User: The target is a DUF2007 domain-containing protein: MTGDDVRVFRHPNALLVSHVHNVLASAGLVPTLRNMTLGGGAGELPPGECEPEVWVPAGHRLRAEALVEEALDGPAEPPPDWRCPACGEWLEGAFDACWQCNRERPR

The starting nanobody, numbered sequentially: QVQLQESGGGLVQPGGSLRLSCAASGDISRFVLYGWYRQSPGKQRELVATIFNNGNTDHVYSVKGRFTISRENAKNAWYLQMNSLKPEDTGVYYCHAISRSESDSWGQGTQVTVSS

In silico complex, binder last:
Amino acid sequence: MTGDDVRVFRHPNALLVSHVHNVLASAGLVPTLRNMTLGGGAGELPPGECEPEVWVPAGHRLRAEALVEEALDGPAEPPPDWRCPACGEWLEGAFDACWQCNRERPR
Amino acid sequence: QVQLQESGGGLVQPGGSLRLSCAASGDISRFVLYGWYRQSPGKQRELVATIFNNGNTDHVYSVKGRFTISRENAKNAWYLQMNSLKPEDTGVYYCHAISRSESDSWGQGTQVTVSS
């Protein structure tokens, strides 16, 4: 039986494609990257170049597609934003520590 | 259509700090990647930092540990905190966002000058 792979994401921005790959890899879906050659110039993708892609084994397609949506949209219930108790900075919920003073999120 | 507006640039001494802000008008829920780029005189625009909707960040090596990108969930805004500034950080800083539909959005740029 062939272990055919299927494409689950494609985008011209290599940073975004790598991000999606890393989310799928963390979930154990054994993703692979294709066309990750950044353009022939200093960081631009030349016209006509194949876009970066993420592929997974076909058996993982449905779960991979769901995780792609989460990677792009964020978690359904993201942690709430918080204020650093030491310096008063507002921080996005994804940060565990204040970027200004390194104080950890209150528990 | 989305427009991006930077603020917070200026002149600062080496070792100082600045905080850049980017405000977006429009439906920011359509963006999937938020970033800051900079361009020094005579050089190409380069990536400085990126943040994704799941909170993951990435920074170019030369600024890692000194600059922090953040995003405010309740607002159409993201930020670049720049600490321990060096003269080589001088340049025009642009905010940047990417949609799922491959549309890039760019700000007009704000000047950062690090000089004694």

Model: All structures and binding outcomes here are computed, not measured.

User: What happens with Thr50 to Ser in CDR2, plus Ser99 to Glu and Glu102 to Phe in CDR3? Thr50 grazes target Leu15, Ser99's backbone hydrogen-bonds to target His11, and Glu102 rests against target His11 and Pro12, near Glu51.

Model: The combination is expected to hurt. No reliable pose emerges, so the cause is unclear, and the starting design remains the parent.

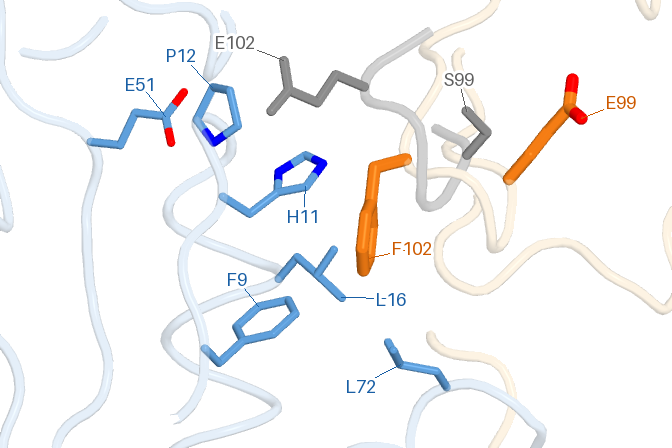
Glu102 to Phe and Ser99 to Glu near target His11 and Pro12, with old side chains gray, new ones orange and target residues blue. Each close-up shows one of several predicted models, with close polar atoms joined by dashes; the text follows the consensus of the predictions, so the two can differ.

User: What about Phe52 to Thr? This CDR2 ring lies against the target's helical Leu15, Leu16 and His19.

Model: The modelled interface deteriorates sharply, leaving no dependable pose. Threonine is probably too small and polar to cover that largely hydrophobic patch.

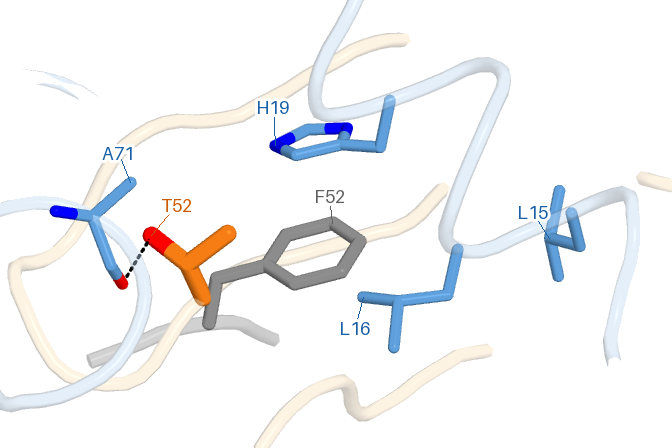
Phe52 to Thr, with target Leu15, Leu16 and His19.

User: And Ser99 to Arg, where the backbone bonds to target His11?

Model: The modelled interface holds level, so the parent stays. The bond survives, plausibly because it needs no particular side chain, although binder Arg100 loses its salt bridge to target Asp73.

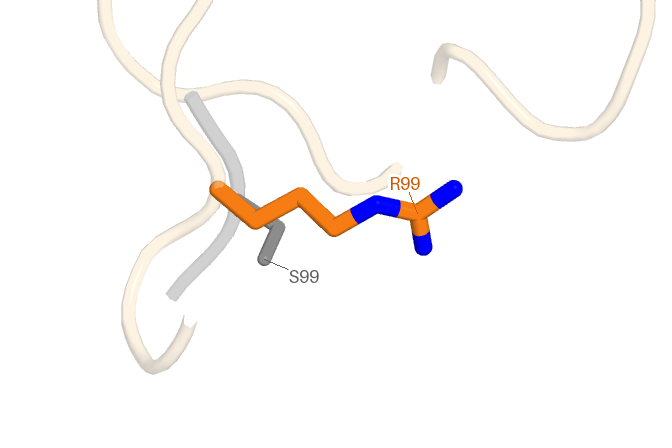
Ser99 to Arg, with no target residue close enough to draw.

User: How do Ile51 to Val, Gly55 to Leu and Ser99 to Asp fare? In CDR2, Ile51 contacts target Phe95 and Gly55 skims target Glu92 and Ala94, while Ser99 bonds to target His11.

Model: They are expected to hurt badly, and the binder cannot be placed reliably. Leucine may crowd a turn that suits glycine, but no substitution can be singled out.

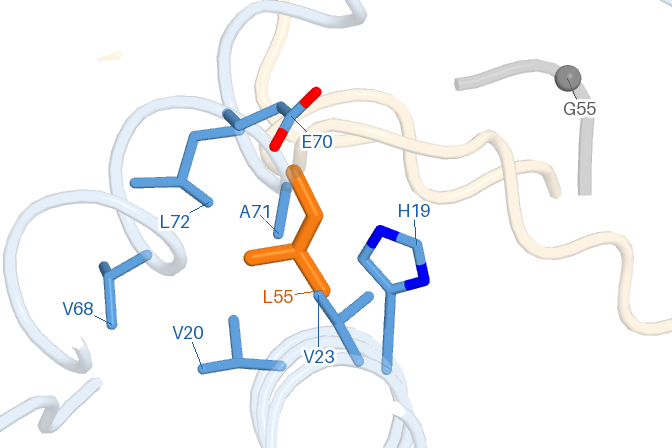
Gly55 to Leu laid onto the parent's pose, near target His19, Val23 and Ala71.

User: Consider Leu33 to Phe, Ile51 to His and Asn53 to Phe. Leu33 in CDR1 touches target Leu15 and Leu16, and Ile51 touches target Phe95. Asn53 in CDR2 sits against target Leu72 and Asp73, hydrogen-bonding to Leu72's backbone.

Model: Together they make the modelled interface deteriorate severely, with no credible pose. The added rings may be too bulky for these positions.

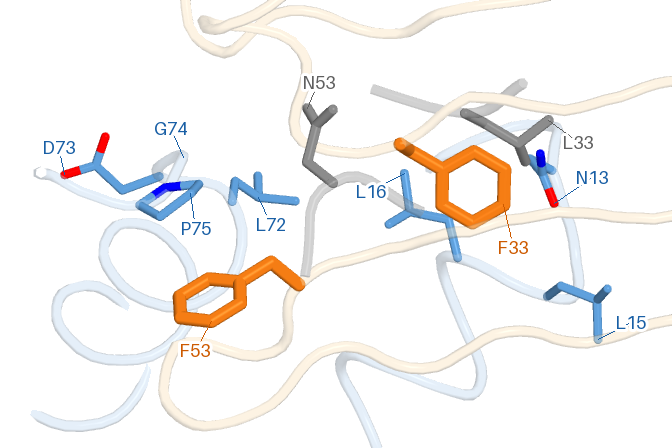
Leu33 to Phe and Asn53 to Phe, with target Leu15, Leu16 and Leu72.

User: What of Asn54 to Asp with Thr57 to Lys, both in CDR2? Asn54 brushes target His19, Val23 and a few others, and Thr57 brushes target Phe95.

Model: This pair is expected to help, and the design becomes the parent. Asp54 hydrogen-bonds to target His19 and touches Ala71, while Lys57 forms a salt bridge with target Asp96. The pose shifts: in the framework, Thr68 gains a hydrogen bond to target Asn102, and Arg19 loses its bridge to target Glu89. Either new charge could explain the gain, since each finds a complementary partner.

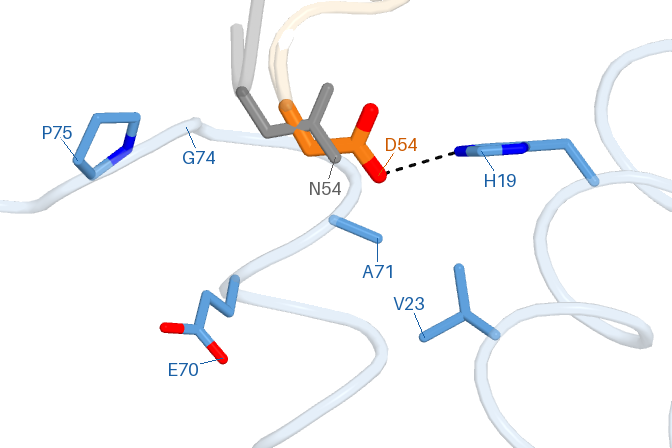
Asn54 to Asp, with target His19, Val23 and Ala71.

User: Does Asp104 to Glu matter? This CDR3 residue has no lasting target contact.

Model: The modelled interface is essentially unchanged. The longer acid only grazes target Asn13, probably too lightly to matter, and is not kept.

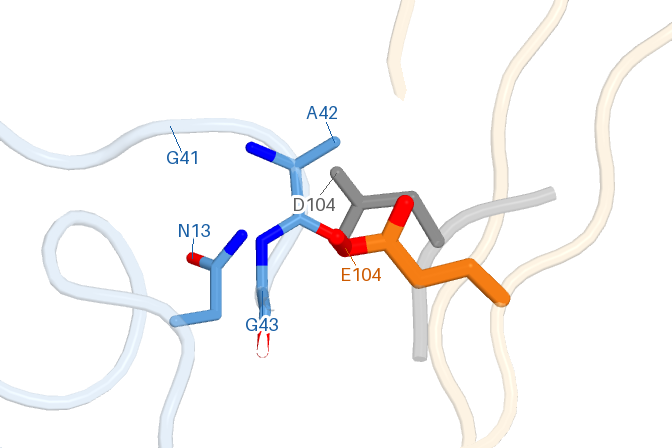
Asp104 to Glu, with target Asn13 and Ala42.

User: Take Asp54 to Ile, Arg100 to Leu and Glu102 to Ala. Asp54 bonds to target His19. Arg100 in CDR3 pairs with target Glu69 and leans on Leu72, while Glu102 now just skims target His11.

Model: A steep deterioration of the modelled interface follows, without a trustworthy pose. Hydrocarbon side chains cannot supply the hydrogen bond or salt bridge, a likely cause, though the effects are inseparable.

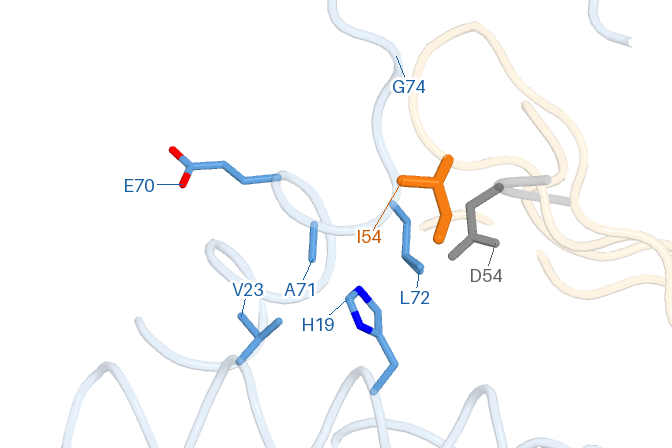
Asp54 to Ile, with target His19, Val23 and Ala71.

User: How about Asn56 to Val and Lys57 to Thr? Asn56 in CDR2 touches target His19, and Lys57 pairs with target Asp96.

Model: They are expected to make little difference, and the parent stands. Val56 still touches His19, and Thr57 settles against target Phe95. The salt bridge may be dispensable, or new contacts, including binder Phe52 with target Leu15, may offset its loss.

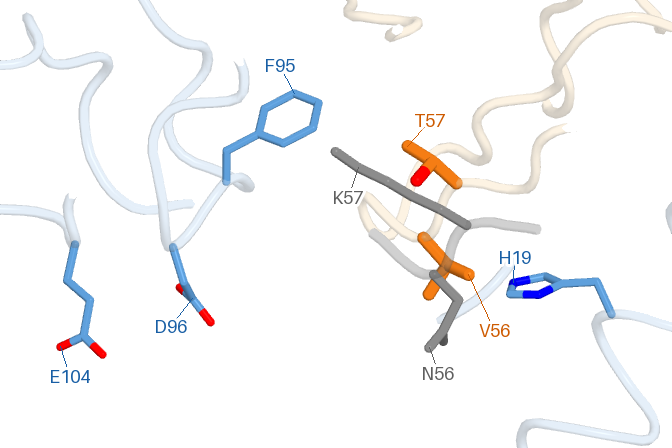
Asn56 to Val and Lys57 to Thr, with target His19, Phe95 and Asp96.

User: And Asp104 to Leu, at that position without steady contact?

Model: The modelled interface neither improves nor deteriorates. Leu104 brushes target Glu44, and framework Trp106 meets target Ala42. The position seems peripheral, and aspartate stays.

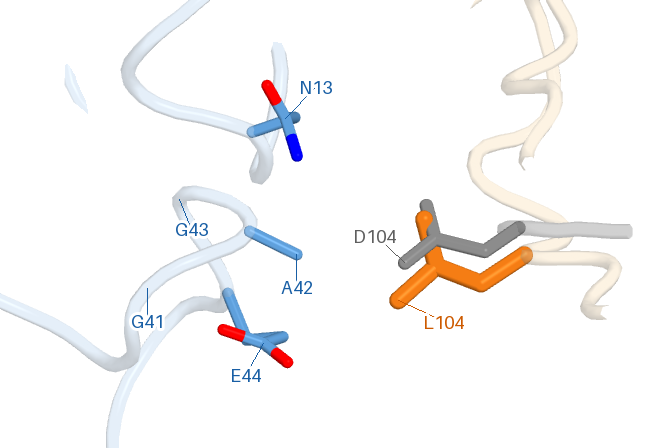
Asp104 to Leu, with target Ala42 and Glu44.

User: What comes of Val32 to Leu, Asn53 to Gly and Ile98 to Lys? Val32 in CDR1 touches target Leu16 and Leu72, Asn53 bonds to target Leu72's backbone, and Ile98 in CDR3 touches target Asn13.

Model: This set is expected to hurt. In a shifted pose, Leu32 retains only Leu72, Gly53 loses the hydrogen bond, and Lys98 scarcely reaches target His11. Binder Ser99 also loses its bond to His11. These losses probably outweigh new contacts such as binder Thr50's bond to target Asn13.

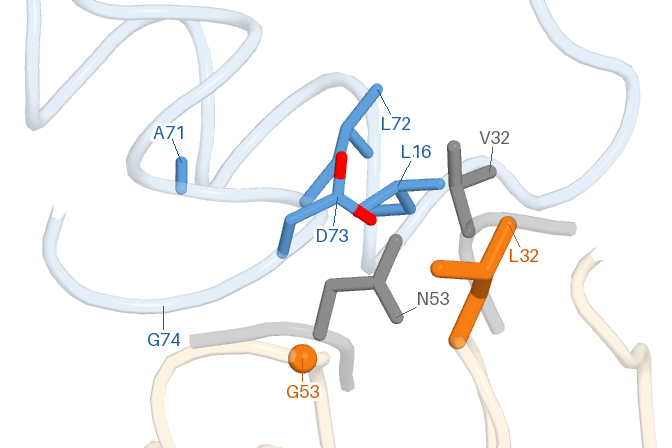
Val32 to Leu and Asn53 to Gly, with target Leu16 and Leu72.

User: What does Glu102 to Gly do? The glutamate only skims target His11.

Model: The modelled interface improves, making this the parent. Gly102 lightly touches target His11 and Pro12, so contacts explain little. Shedding a charge beside an acidic target, or freeing the backbone, may help. The earlier phenylalanine and alanine came with other substitutions, so they cannot settle which.

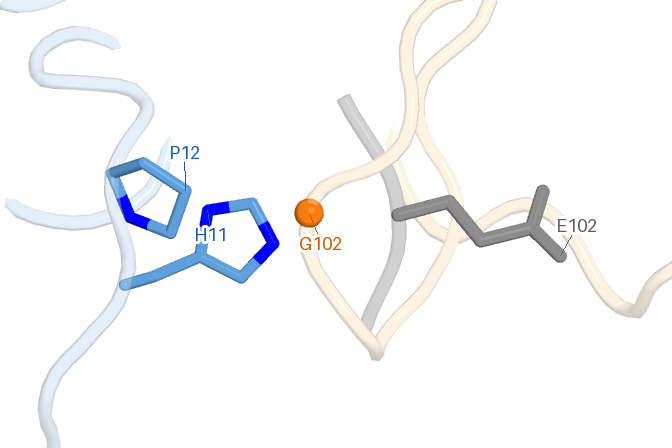
Glu102 to Gly, with target His11 and Pro12.

User: Suppose we combine Asn53 to Gly, Asp58 to Phe and Ile98 to Val. Asn53 bonds to target Leu72's backbone, Asp58 in CDR2 has no stable contact, and Ile98 touches target His11 and Asn13.

Model: These are expected to help, and all enter the parent. Gly53 and Val98 touch the target only lightly, and Phe58 makes no steady contact. Binder Leu33 loses target Leu15, but binder Asp54 gains a backbone-to-backbone hydrogen bond with target Ala71. Glycine may let the loop settle closer, though it also appeared in a poorer design and cannot take sole credit.

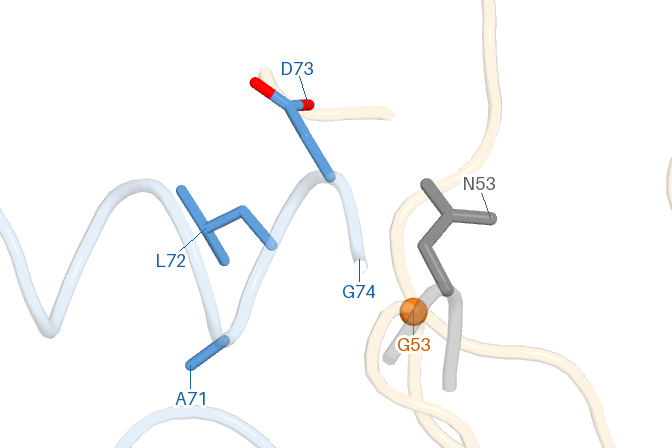
Asn53 to Gly, with target Ala71, Leu72 and Asp73.

User: What about Asp104 to Glu in this parent, where the aspartate sits against the like-charged target Glu44?

Model: No real change is expected, so the parent stays. Glu104 grazes target Asn13 instead, and framework Ser70 touches target Phe95. The repulsion apparently costs little.

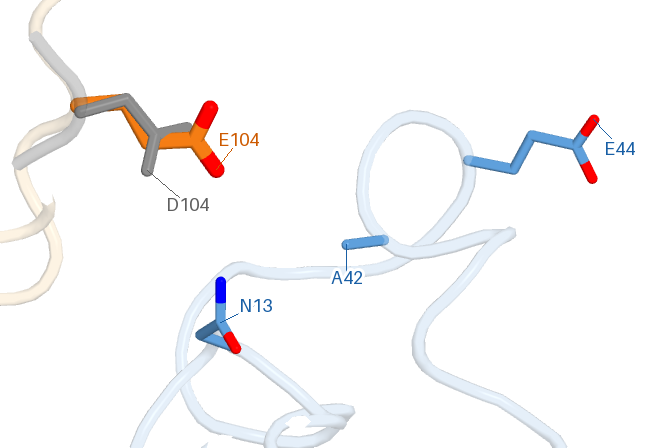
Asp104 to Glu, with target Asn13 and Glu44.

User: And Phe52 to Ser? The ring now covers target Leu16 and His19.

Model: It is expected to hurt greatly, and no convincing pose remains. As with threonine, a small hydroxyl side chain probably cannot replace the ring's broad packing surface.

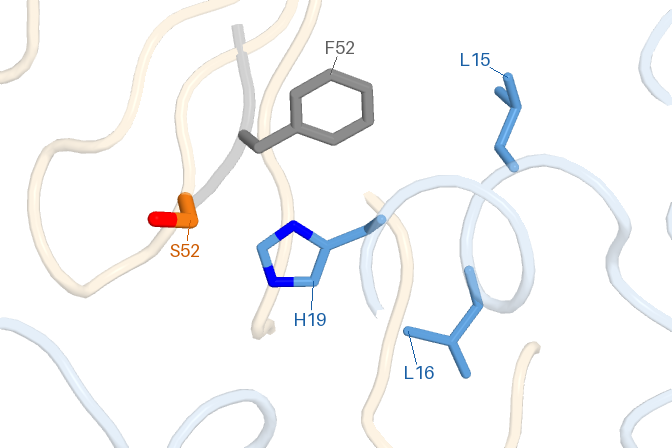
Phe52 to Ser, with target Leu15, Leu16 and His19.

User: How does Arg30 to Lys fare? This CDR1 arginine just reaches target Asp73.

Model: The modelled interface stays much the same, and arginine is retained. Lys30 makes no persistent contact, suggesting that the original one contributes little.

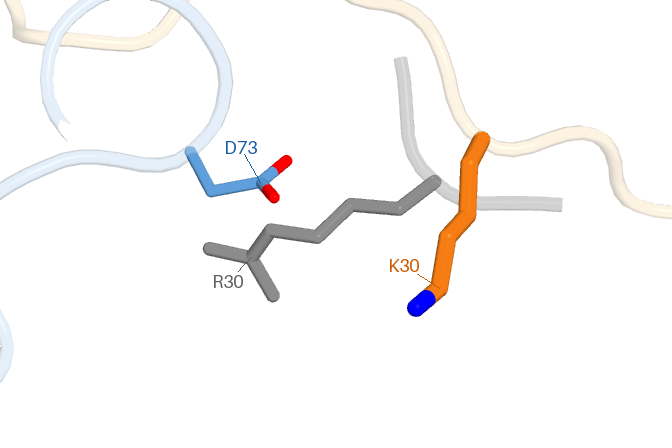
Arg30 to Lys, with target Asp73.

User: Which design is best overall?

Model: The one carrying Asn53 to Gly, Asn54 to Asp, Thr57 to Lys, Asp58 to Phe, Ile98 to Val and Glu102 to Gly. Its modelled interface improves greatly over the start, though the prediction is only moderately confident.

Its sequence is: QVQLQESGGGLVQPGGSLRLSCAASGDISRFVLYGWYRQSPGKQRELVATIFGDGNKFHVYSVKGRFTISRENAKNAWYLQMNSLKPEDTGVYYCHAVSRSGSDSWGQGTQVTVSS

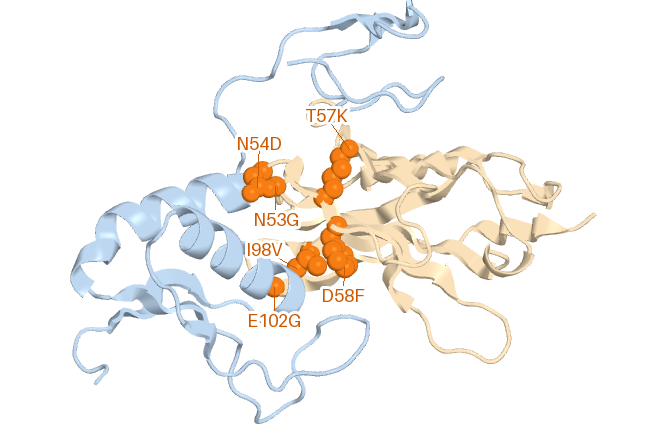
The final complex, with the target pale blue, the binder pale orange and substituted side chains as orange spheres.

User: What does this target want from a binder?

Model: The predictions favor hydrophobic cover for the target's helices: above all Phe52 over Leu16 and His19, with the binder's Val32, Leu33 and Leu47 meeting target Leu72, Leu16 and Leu15, respectively. Framework Tyr79 adds aromatic packing against target Phe95 and Trp99.

Around that core, the favored design places Asp54 at target His19 and Ala71, and Arg100 at target Glu69 and Asp73. Lys57 pairs with target Asp96 but appears replaceable. The CDR3 backbone hydrogen-bonds to target His11, with glycine preferred over glutamate at binder position 102, while binder positions 30 and 104 tolerate the changes tried.

The predictions argue most clearly against small polar residues at binder position 52. More tentatively, since these substitutions came in groups, they disfavor bulk at 33, 53 and 55, acids at 99, and hydrophobic replacements for Asp54 and Arg100.